# Reshaping a minibinder for a bacterial A/B barrel protein

The starting design is a 69-residue minibinder that lays two helices across the strands of a bacterial stress-response A/B barrel domain-containing protein.

Target sequence: MPKMTRRGMLRQSGLAAGAITLLSMTPQTASAASNDSSVFHIFAFIWNEGVSAAQKERARKEILSFQGVIPGLMQTHVGPNISPRGKGYTFGGVMQFKDQAALDAYVQHPKHQALLVWLKPLIDAVELDLNS

Starting binder: SSSEEDESVEVLKRMLRTLMKILEIALEAKERNDGGEGSEEIDEQIEAIEVAIDFIMAFIEEEEEEQNN

In silico complex, binder last:
């Protein structure tokens, strides 16, 4: 069973004692084989100390550049968040994918992998994947 | 009219409702666990859900402000 953490990617699985996976908890877990369902990939970052404003803007621009390039990516919202309820997470976003296959392909996509190479060492991240 | 923006806001609002139901389920799981094995993992999941809710609410407000320009 995949294990859900603040620092890891949240993937699908059932809810179980001692290990909870959010994707299988959605009301849409009963939605069978629908081509109309969307999958949402939600992410939020805490920036490590010393990350520059230019690096933060590079992340925003690079993530936005996936729109129109990554197959099945329908819309993207990404940017800083100044809300006091953000618990230290000051940057984040959501990507709407047309289906699970599109999200799975994004995870393996060279542009996403290239982003992670330089971005992952600069952040502490949480991610959630939801059916809608 | 701004029908595309209306659809984007409605999609975000649907996601917010889903996140709130997931938060309820996670809070119930935390209560049943009562500090047992895996309590830190449940707390981390609740925090992730709460952070996600906060970002989604911020994006909804941003989209609604764009409609009111």
């Amino acid at each position: 069973m995949p294990k859900m953490t603040r620092r890891g990617m949240l993937r699908q699985s059932g809810l179980a004692a001692g290990a909870i996976t959010l994707l299988s908890m959605t009301p849409q877990t009963a939605s069978a084989a629908s081509n109309d369902s969307s999958v949402f990939h939600i992410f939020a970052f805490i920036w490590n100390e010393g990350v520059s404003a230019a690096q933060k803007e590079r992340a925003r621009k690079e993530i936005l550049s996936f729109q129109g390039v990554i197959p099945g990516l329908m819309q993207t919202h990404v940017g800083p968040n100044i809300s006091p309820r953000g618990k230290g997470y000051t940057f984040g976003g959501v990507m709407q994918f047309k289906d699970q296959a599109a999200l799975d392909a994004y995870v393996q996509h060279p542009k996403h992998q290239a982003l992670l190479v330089w971005l992952k060492p600069l952040i502490d991240a949480v991610e959630l994947d939801l059916n809608s | 009219s701004s029908s595309e923006e209306d659809e984007s806001v409605e999609v975000l609002k649907r996601m917010l409702r889903t996140l709130m139901k997931i938060l309820e389920i996670a809070l119930e799981a935390k209560e049943r666990n009562d500090g047992g094995e895996g309590s830190e993992e449940i707390d981390e999941q609740i925090e992730a859900i709460e952070v996600a809710i906060d970002f989604i609410m911020a994006f909804i407000e941003e989209e609604e402000e764009e409609q009111n320009n």

Binder helix 1 covers the target's F40, I42 and L130. Helix 2 runs from the target's K87 and Y89 toward its H77 and V94. Every structure and outcome here is computed, with nothing measured at the bench. Substitutions are always on the binder, and each design is compared with its parent, the best so far.

## 1. S8Y + V11T + M15D + F55H

S8 hydrogen-bonds to the target's Q75 and H77, V11 and M15 share target F40, and F55 nestles against target A44, Y89 and F91. Keep, cut or indifferent?

Cut: predicted binding is far worse, with no reliable pose. Putting a charge and more polar groups on hydrophobic surface is a likely cost.

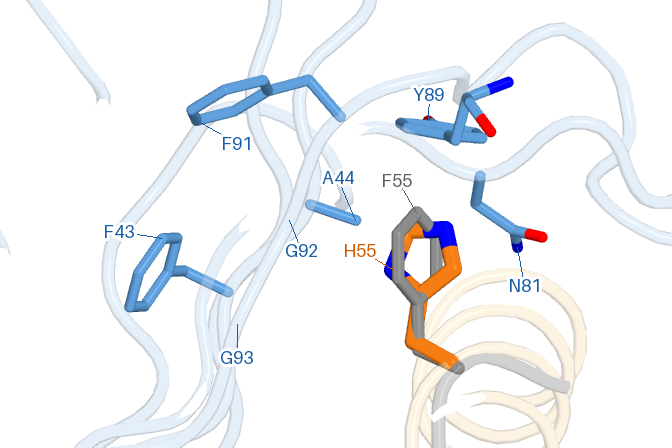
F55H overlaid on the parent's pose near target A44, Y89 and F91, with the old side chain gray, the new one orange and target residues blue. Each close-up shows one of several predicted models, with close polar atoms joined by dashes; the text goes by what most predictions agree on, which may be fewer bonds.

## 2. M15R + I22V + I25L + F59I

M15 touches the target's F40, I42 and V94, I22 its T26, I25 its M25, and F59 its H77, V78, G93 and V94. How does this design compare with the parent?

It is predicted to bind far worse, and its placement is uncertain. Arginine may suit the greasy patch poorly, while isoleucine lacks phenylalanine's flat face.

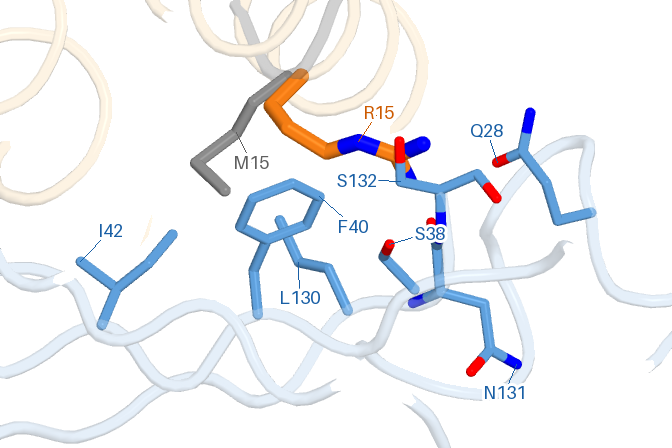
M15R overlaid on the parent's pose near target F40, I42 and L130.

## 3. I22D + Q45F + A52G + F59H

I22 meets the target's T26, Q45 its I20, A52 its I42, and F59 the patch around its G93. What is the expected effect?

Binding is expected to fall sharply, and no convincing complex forms. Glycine could loosen helix 2, and histidine brings polarity to a largely nonpolar contact.

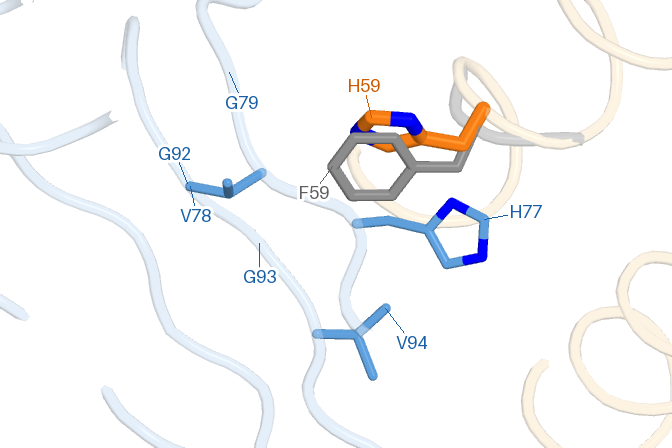
F59H overlaid on the parent's pose near target H77, G93 and V94.

## 4. I42V + A48Y + V51W + F55K

The binder's I42 has no steady contact, and A48 grazes target L128. V51 and F55 both lean on target Y89. Does binding strengthen?

No, modelled binding weakens greatly, leaving no trustworthy pose. Two new bulky rings may crowd the interface just as lysine replaces a well-packed aromatic.

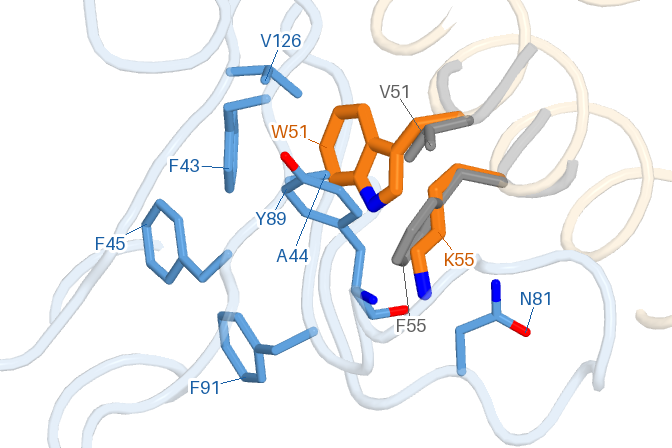
F55K and V51W overlaid on the parent's pose near target A44, Y89 and V126.

## 5. M15H + E37D + Q45V + F59S

M15 and F59 flank target V94, Q45 touches target I20, and loop residue E37 has no regular partner. Is this one to keep?

No, predicted binding drops steeply and the binder finds no definite position. Serine probably leaves much of F59's patch uncovered, though the other substitutions may contribute.

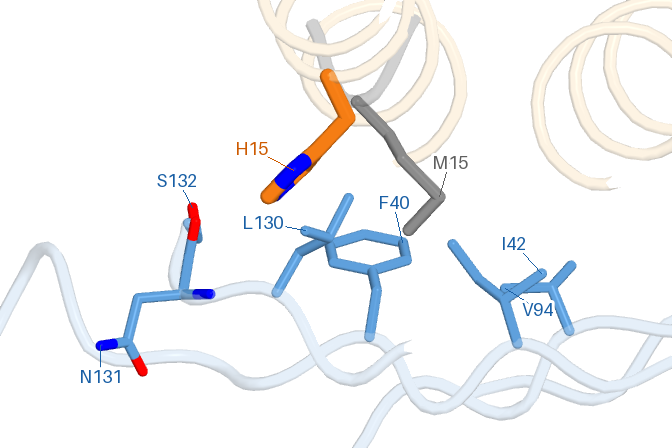
M15H near target F40, I42 and V94.

## 6. R14H + G38S + Q45F + E47V

R14 hydrogen-bonds to target S132, and E47 forms a salt bridge with target R6. Q45 rests on target I20, while G38 has no steady contact. Where does this design stand against the parent?

Far behind in predicted binding, with no dependable pose. Lost polar contacts or a less flexible loop could be responsible; the contacts cannot distinguish them.

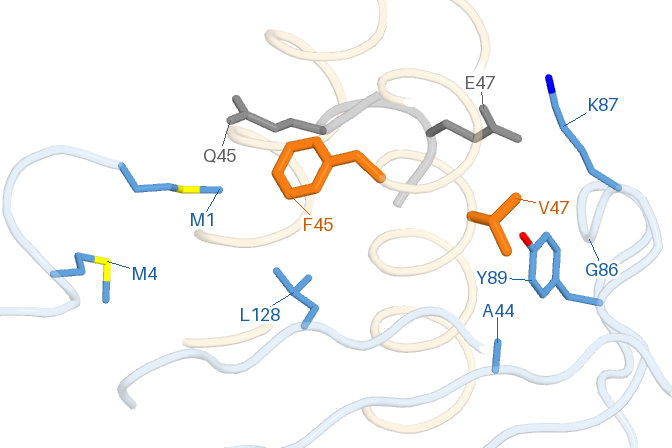
Q45F and E47V near target K87, Y89 and L128.

## 7. E41N + Q45S + A48E + F59M

E41 has no lasting contact, Q45 meets target I20, A48 skims target L128, and F59 covers target G93. What should we expect?

A large loss of predicted binding, with the placement unresolved. Glutamate may be unwelcome beside a leucine, and flexible methionine may be a poor stand-in for a ring.

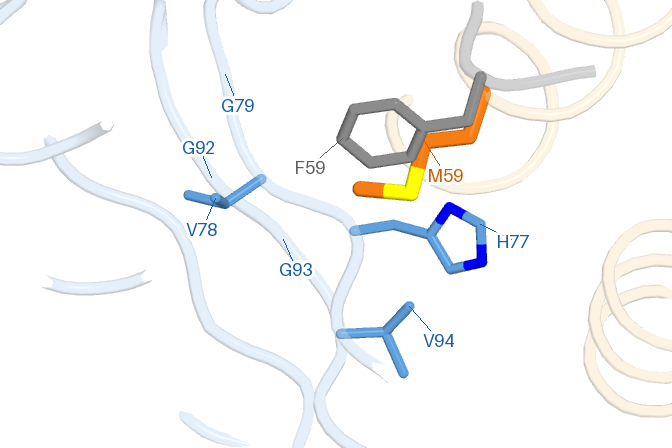
F59M near target H77, G93 and V94.

## 8. T18L + D54S

T18 only brushes the target's P27 and N131. D54 hydrogen-bonds to the target's N81 and S83 and forms a salt bridge with its R85. Does this pair give stronger binding?

Yes, predicted binding improves, and this design becomes the parent. L18 packs against target L130, while S54 keeps the N81 hydrogen bond and still touches R85. The salt bridge and S83 bond go, as do R14's bond to target S132 and I22's contact with target T26. Extra hydrophobic packing may outweigh those losses, but neither substitution is tested alone.

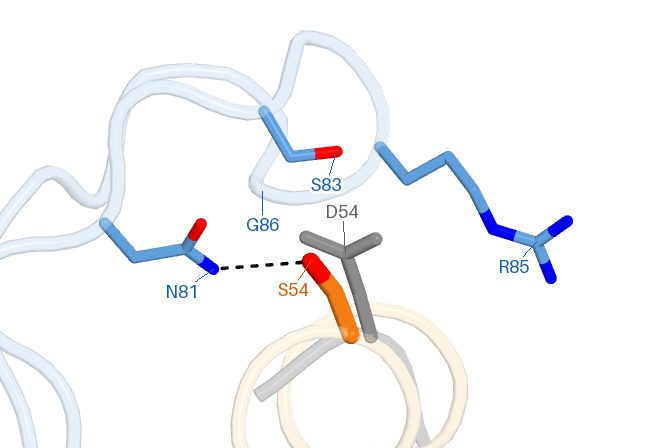
D54S near target N81, S83 and R85.

## 9. M15L + Q45T + F55H + F59N

M15 sits on the target's F40, I42 and V94, and Q45 now grazes its L15 and A16. F55 and F59 cover the target strand from T90 to V94. Keep or cut?

Cut: computed binding is much poorer and the pose unreliable. Making both aromatic positions more polar plausibly undermines helix 2's grip.

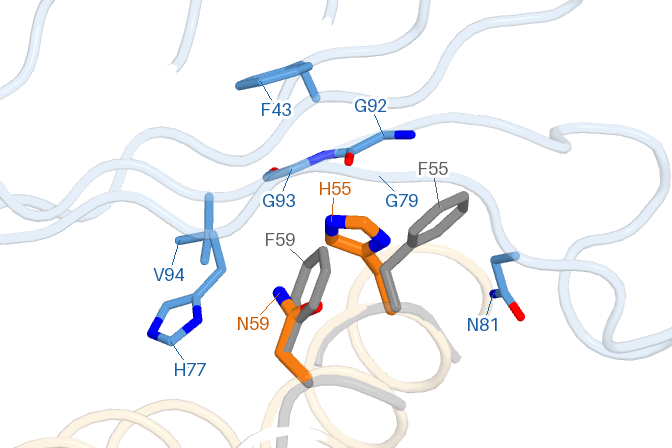
F55H and F59N overlaid on the parent's pose near target H77, N81 and V94.

## 10. I25A + A52L

I25 makes only glancing contact with target L23, and A52 packs against target I42. How does the pair compare with the parent?

It is predicted to bind far worse. L52 reaches the target's I42, F43 and L128, and I22 gains target L130, but A25 has no steady contact and E50 stops packing on target K87. The contacts alone do not explain so large a drop. Leucine may wedge the helix outward, or trimming I25 may weaken the binder's fold.

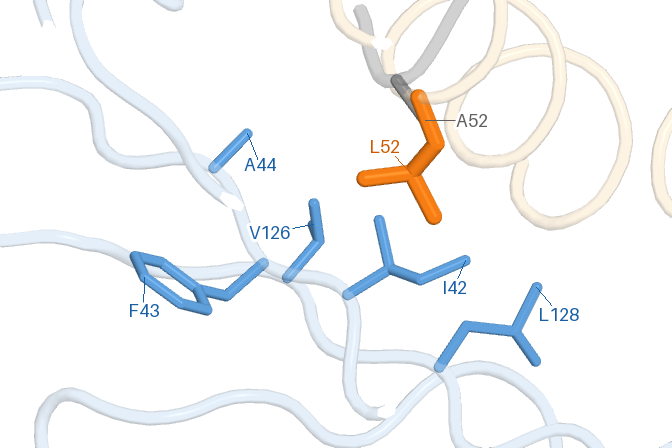
A52L near target I42, F43 and L128.

## 11. M15F + Q45Y + E47K + A52V

M15 and A52 share target I42, Q45 skims target L15 and A16, and E47 pairs with target R6. What effect is expected?

Much weaker predicted binding, without a credible pose. Added bulk may not fit around target I42, and lysine would face positive charge from target R6 and K87.

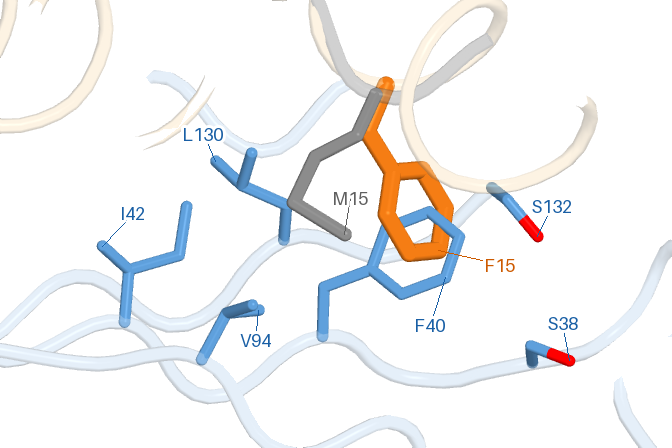
M15F overlaid on the parent's pose near target F40, I42 and V94.

## 12. S54Q + F55W

S54 hydrogen-bonds to target N81 and touches target R85. F55 fits among the target's A44, N81 and Y89 through G92. Does binding get stronger?

No, it is modelled as far weaker, with no settled placement. Both side chains grow, so crowding is a reasonable guess: being aromatic may not be enough at 55.

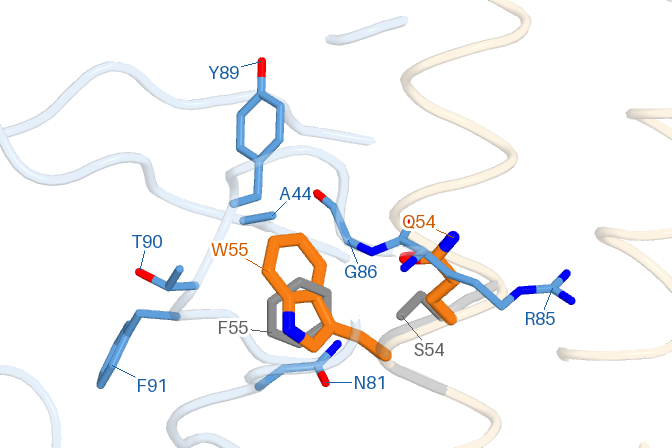
F55W and S54Q overlaid on the parent's pose near target N81, R85 and Y89.

## 13. L19R + A58S

L19 lies against the target's I42 and L130, while A58 just reaches its N81. What is the call?

Cut, since predicted binding falls a long way and the pose becomes uncertain. Burying arginine's charge between hydrophobic side chains seems the likelier cause.

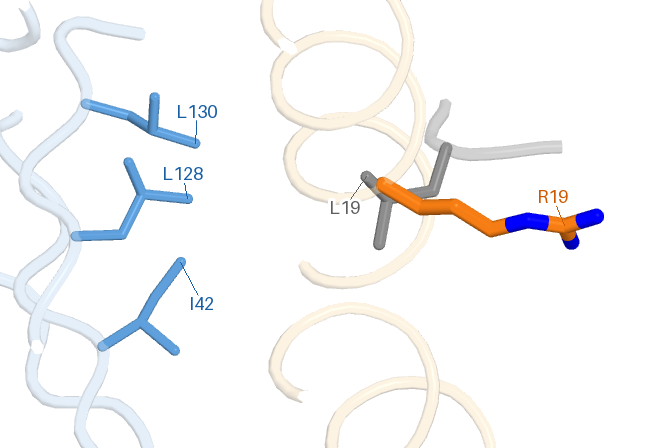
L19R near target I42, L128 and L130.

## 14. A58N + F59I

A58 is at the fringe of target N81, and F59 spans the target's H77, V78, G93 and V94. How does this design measure up?

Its predicted binding is far below the parent's, with no clear pose. Glycine has no side chain, so target G93 probably offers a floor that a flat ring covers better than branched isoleucine. Asparagine may also weaken the helix.

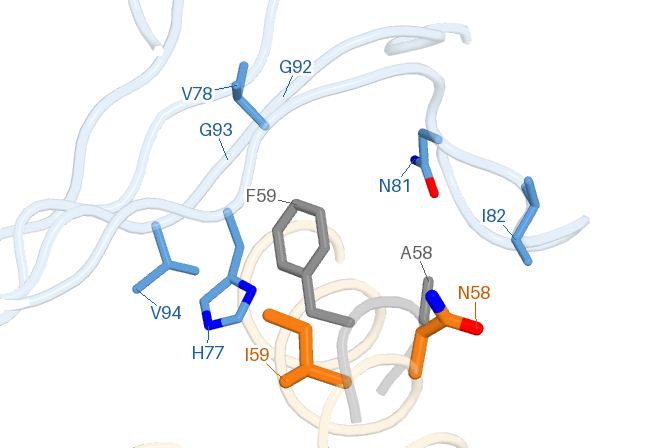
F59I and A58N near target H77, N81 and G93.

## 15. E41D + I56L

In this parent, E41 touches target M9 and I56 packs against target V94. What is the expected effect on binding?

A steep predicted decline, with no dependable complex. The contacts offer little explanation for such conservative changes. Aspartate is a poorer helix former, and isoleucine's particular shape may matter.

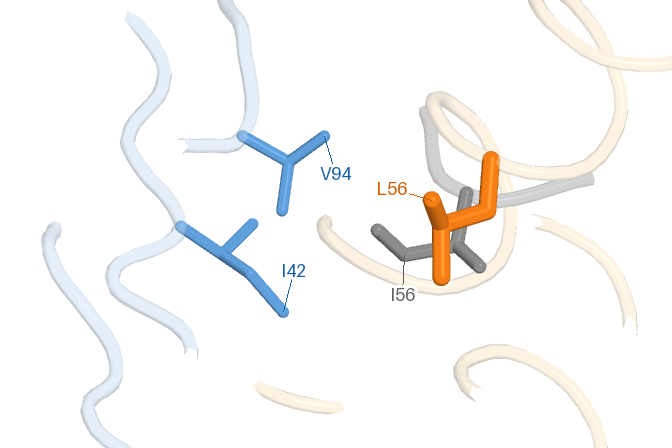
I56L near target I42 and V94.

## 16. M15V + E47F + V51I + E63R

M15 contacts the target's F40, I42 and V94, and E47 pairs with its R6. V51 rests on target K87 and Y89, and E63 on target H77. Does binding strengthen?

Yes, the prediction improves, and all four substitutions are kept. F47 gives up the salt bridge to pack on target K87 and Y89, and I51 additionally reaches target V126. V15 retains only F40, and R63 stays on H77. R14 regains its bond to target S132, while S8 loses its bond to target H77. Fuller packing around Y89 may drive the gain, though no substitution is isolated.

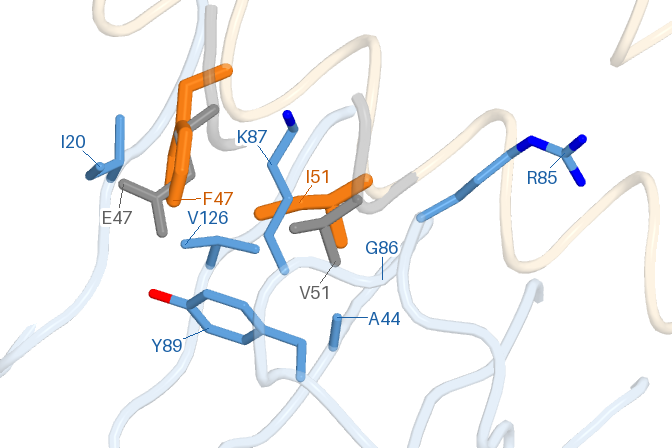
V51I and E47F near target K87, Y89 and V126.

## What this target wants

The best design carries M15V + T18L + E47F + V51I + D54S + E63R. It has a confidently modelled interface and is predicted to bind far better than the start.

Final binder: SSSEEDESVEVLKRVLRLLMKILEIALEAKERNDGGEGSEEIDEQIFAIEIAISFIMAFIEEREEEQNN

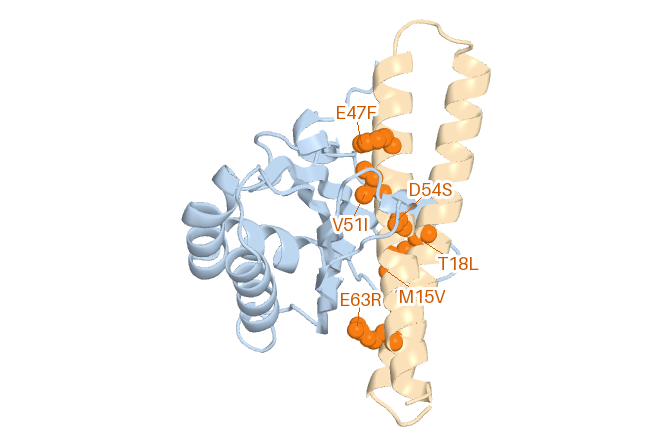
The final complex, with the target pale blue, the binder pale orange and side chains that differ from the start as orange spheres.

The predictions favor a hydrophobic center. Keep phenylalanine at binder positions 55 and 59, over the target's Y89 to V94 stretch: every design replacing either fares far worse, though always alongside other changes. On helix 1, V11, V15, L18 and L19 supply aliphatic cover for the target's F40, I42 and L130. On helix 2, the models favor small A52 against target I42, I56 against target V94, and F47 with I51 around target K87 and Y89.

Polar contacts belong at the rim, where R14 meets target D36 and S132, E50 meets target K87, and a compact S54 meets target N81 and G86. The starting salt bridges at 47 and 54 appear dispensable.

The predictions argue against charge at 15, 19 or 55, extra bulk at 52 or 55, and assuming that a similar side chain or an added contact will help.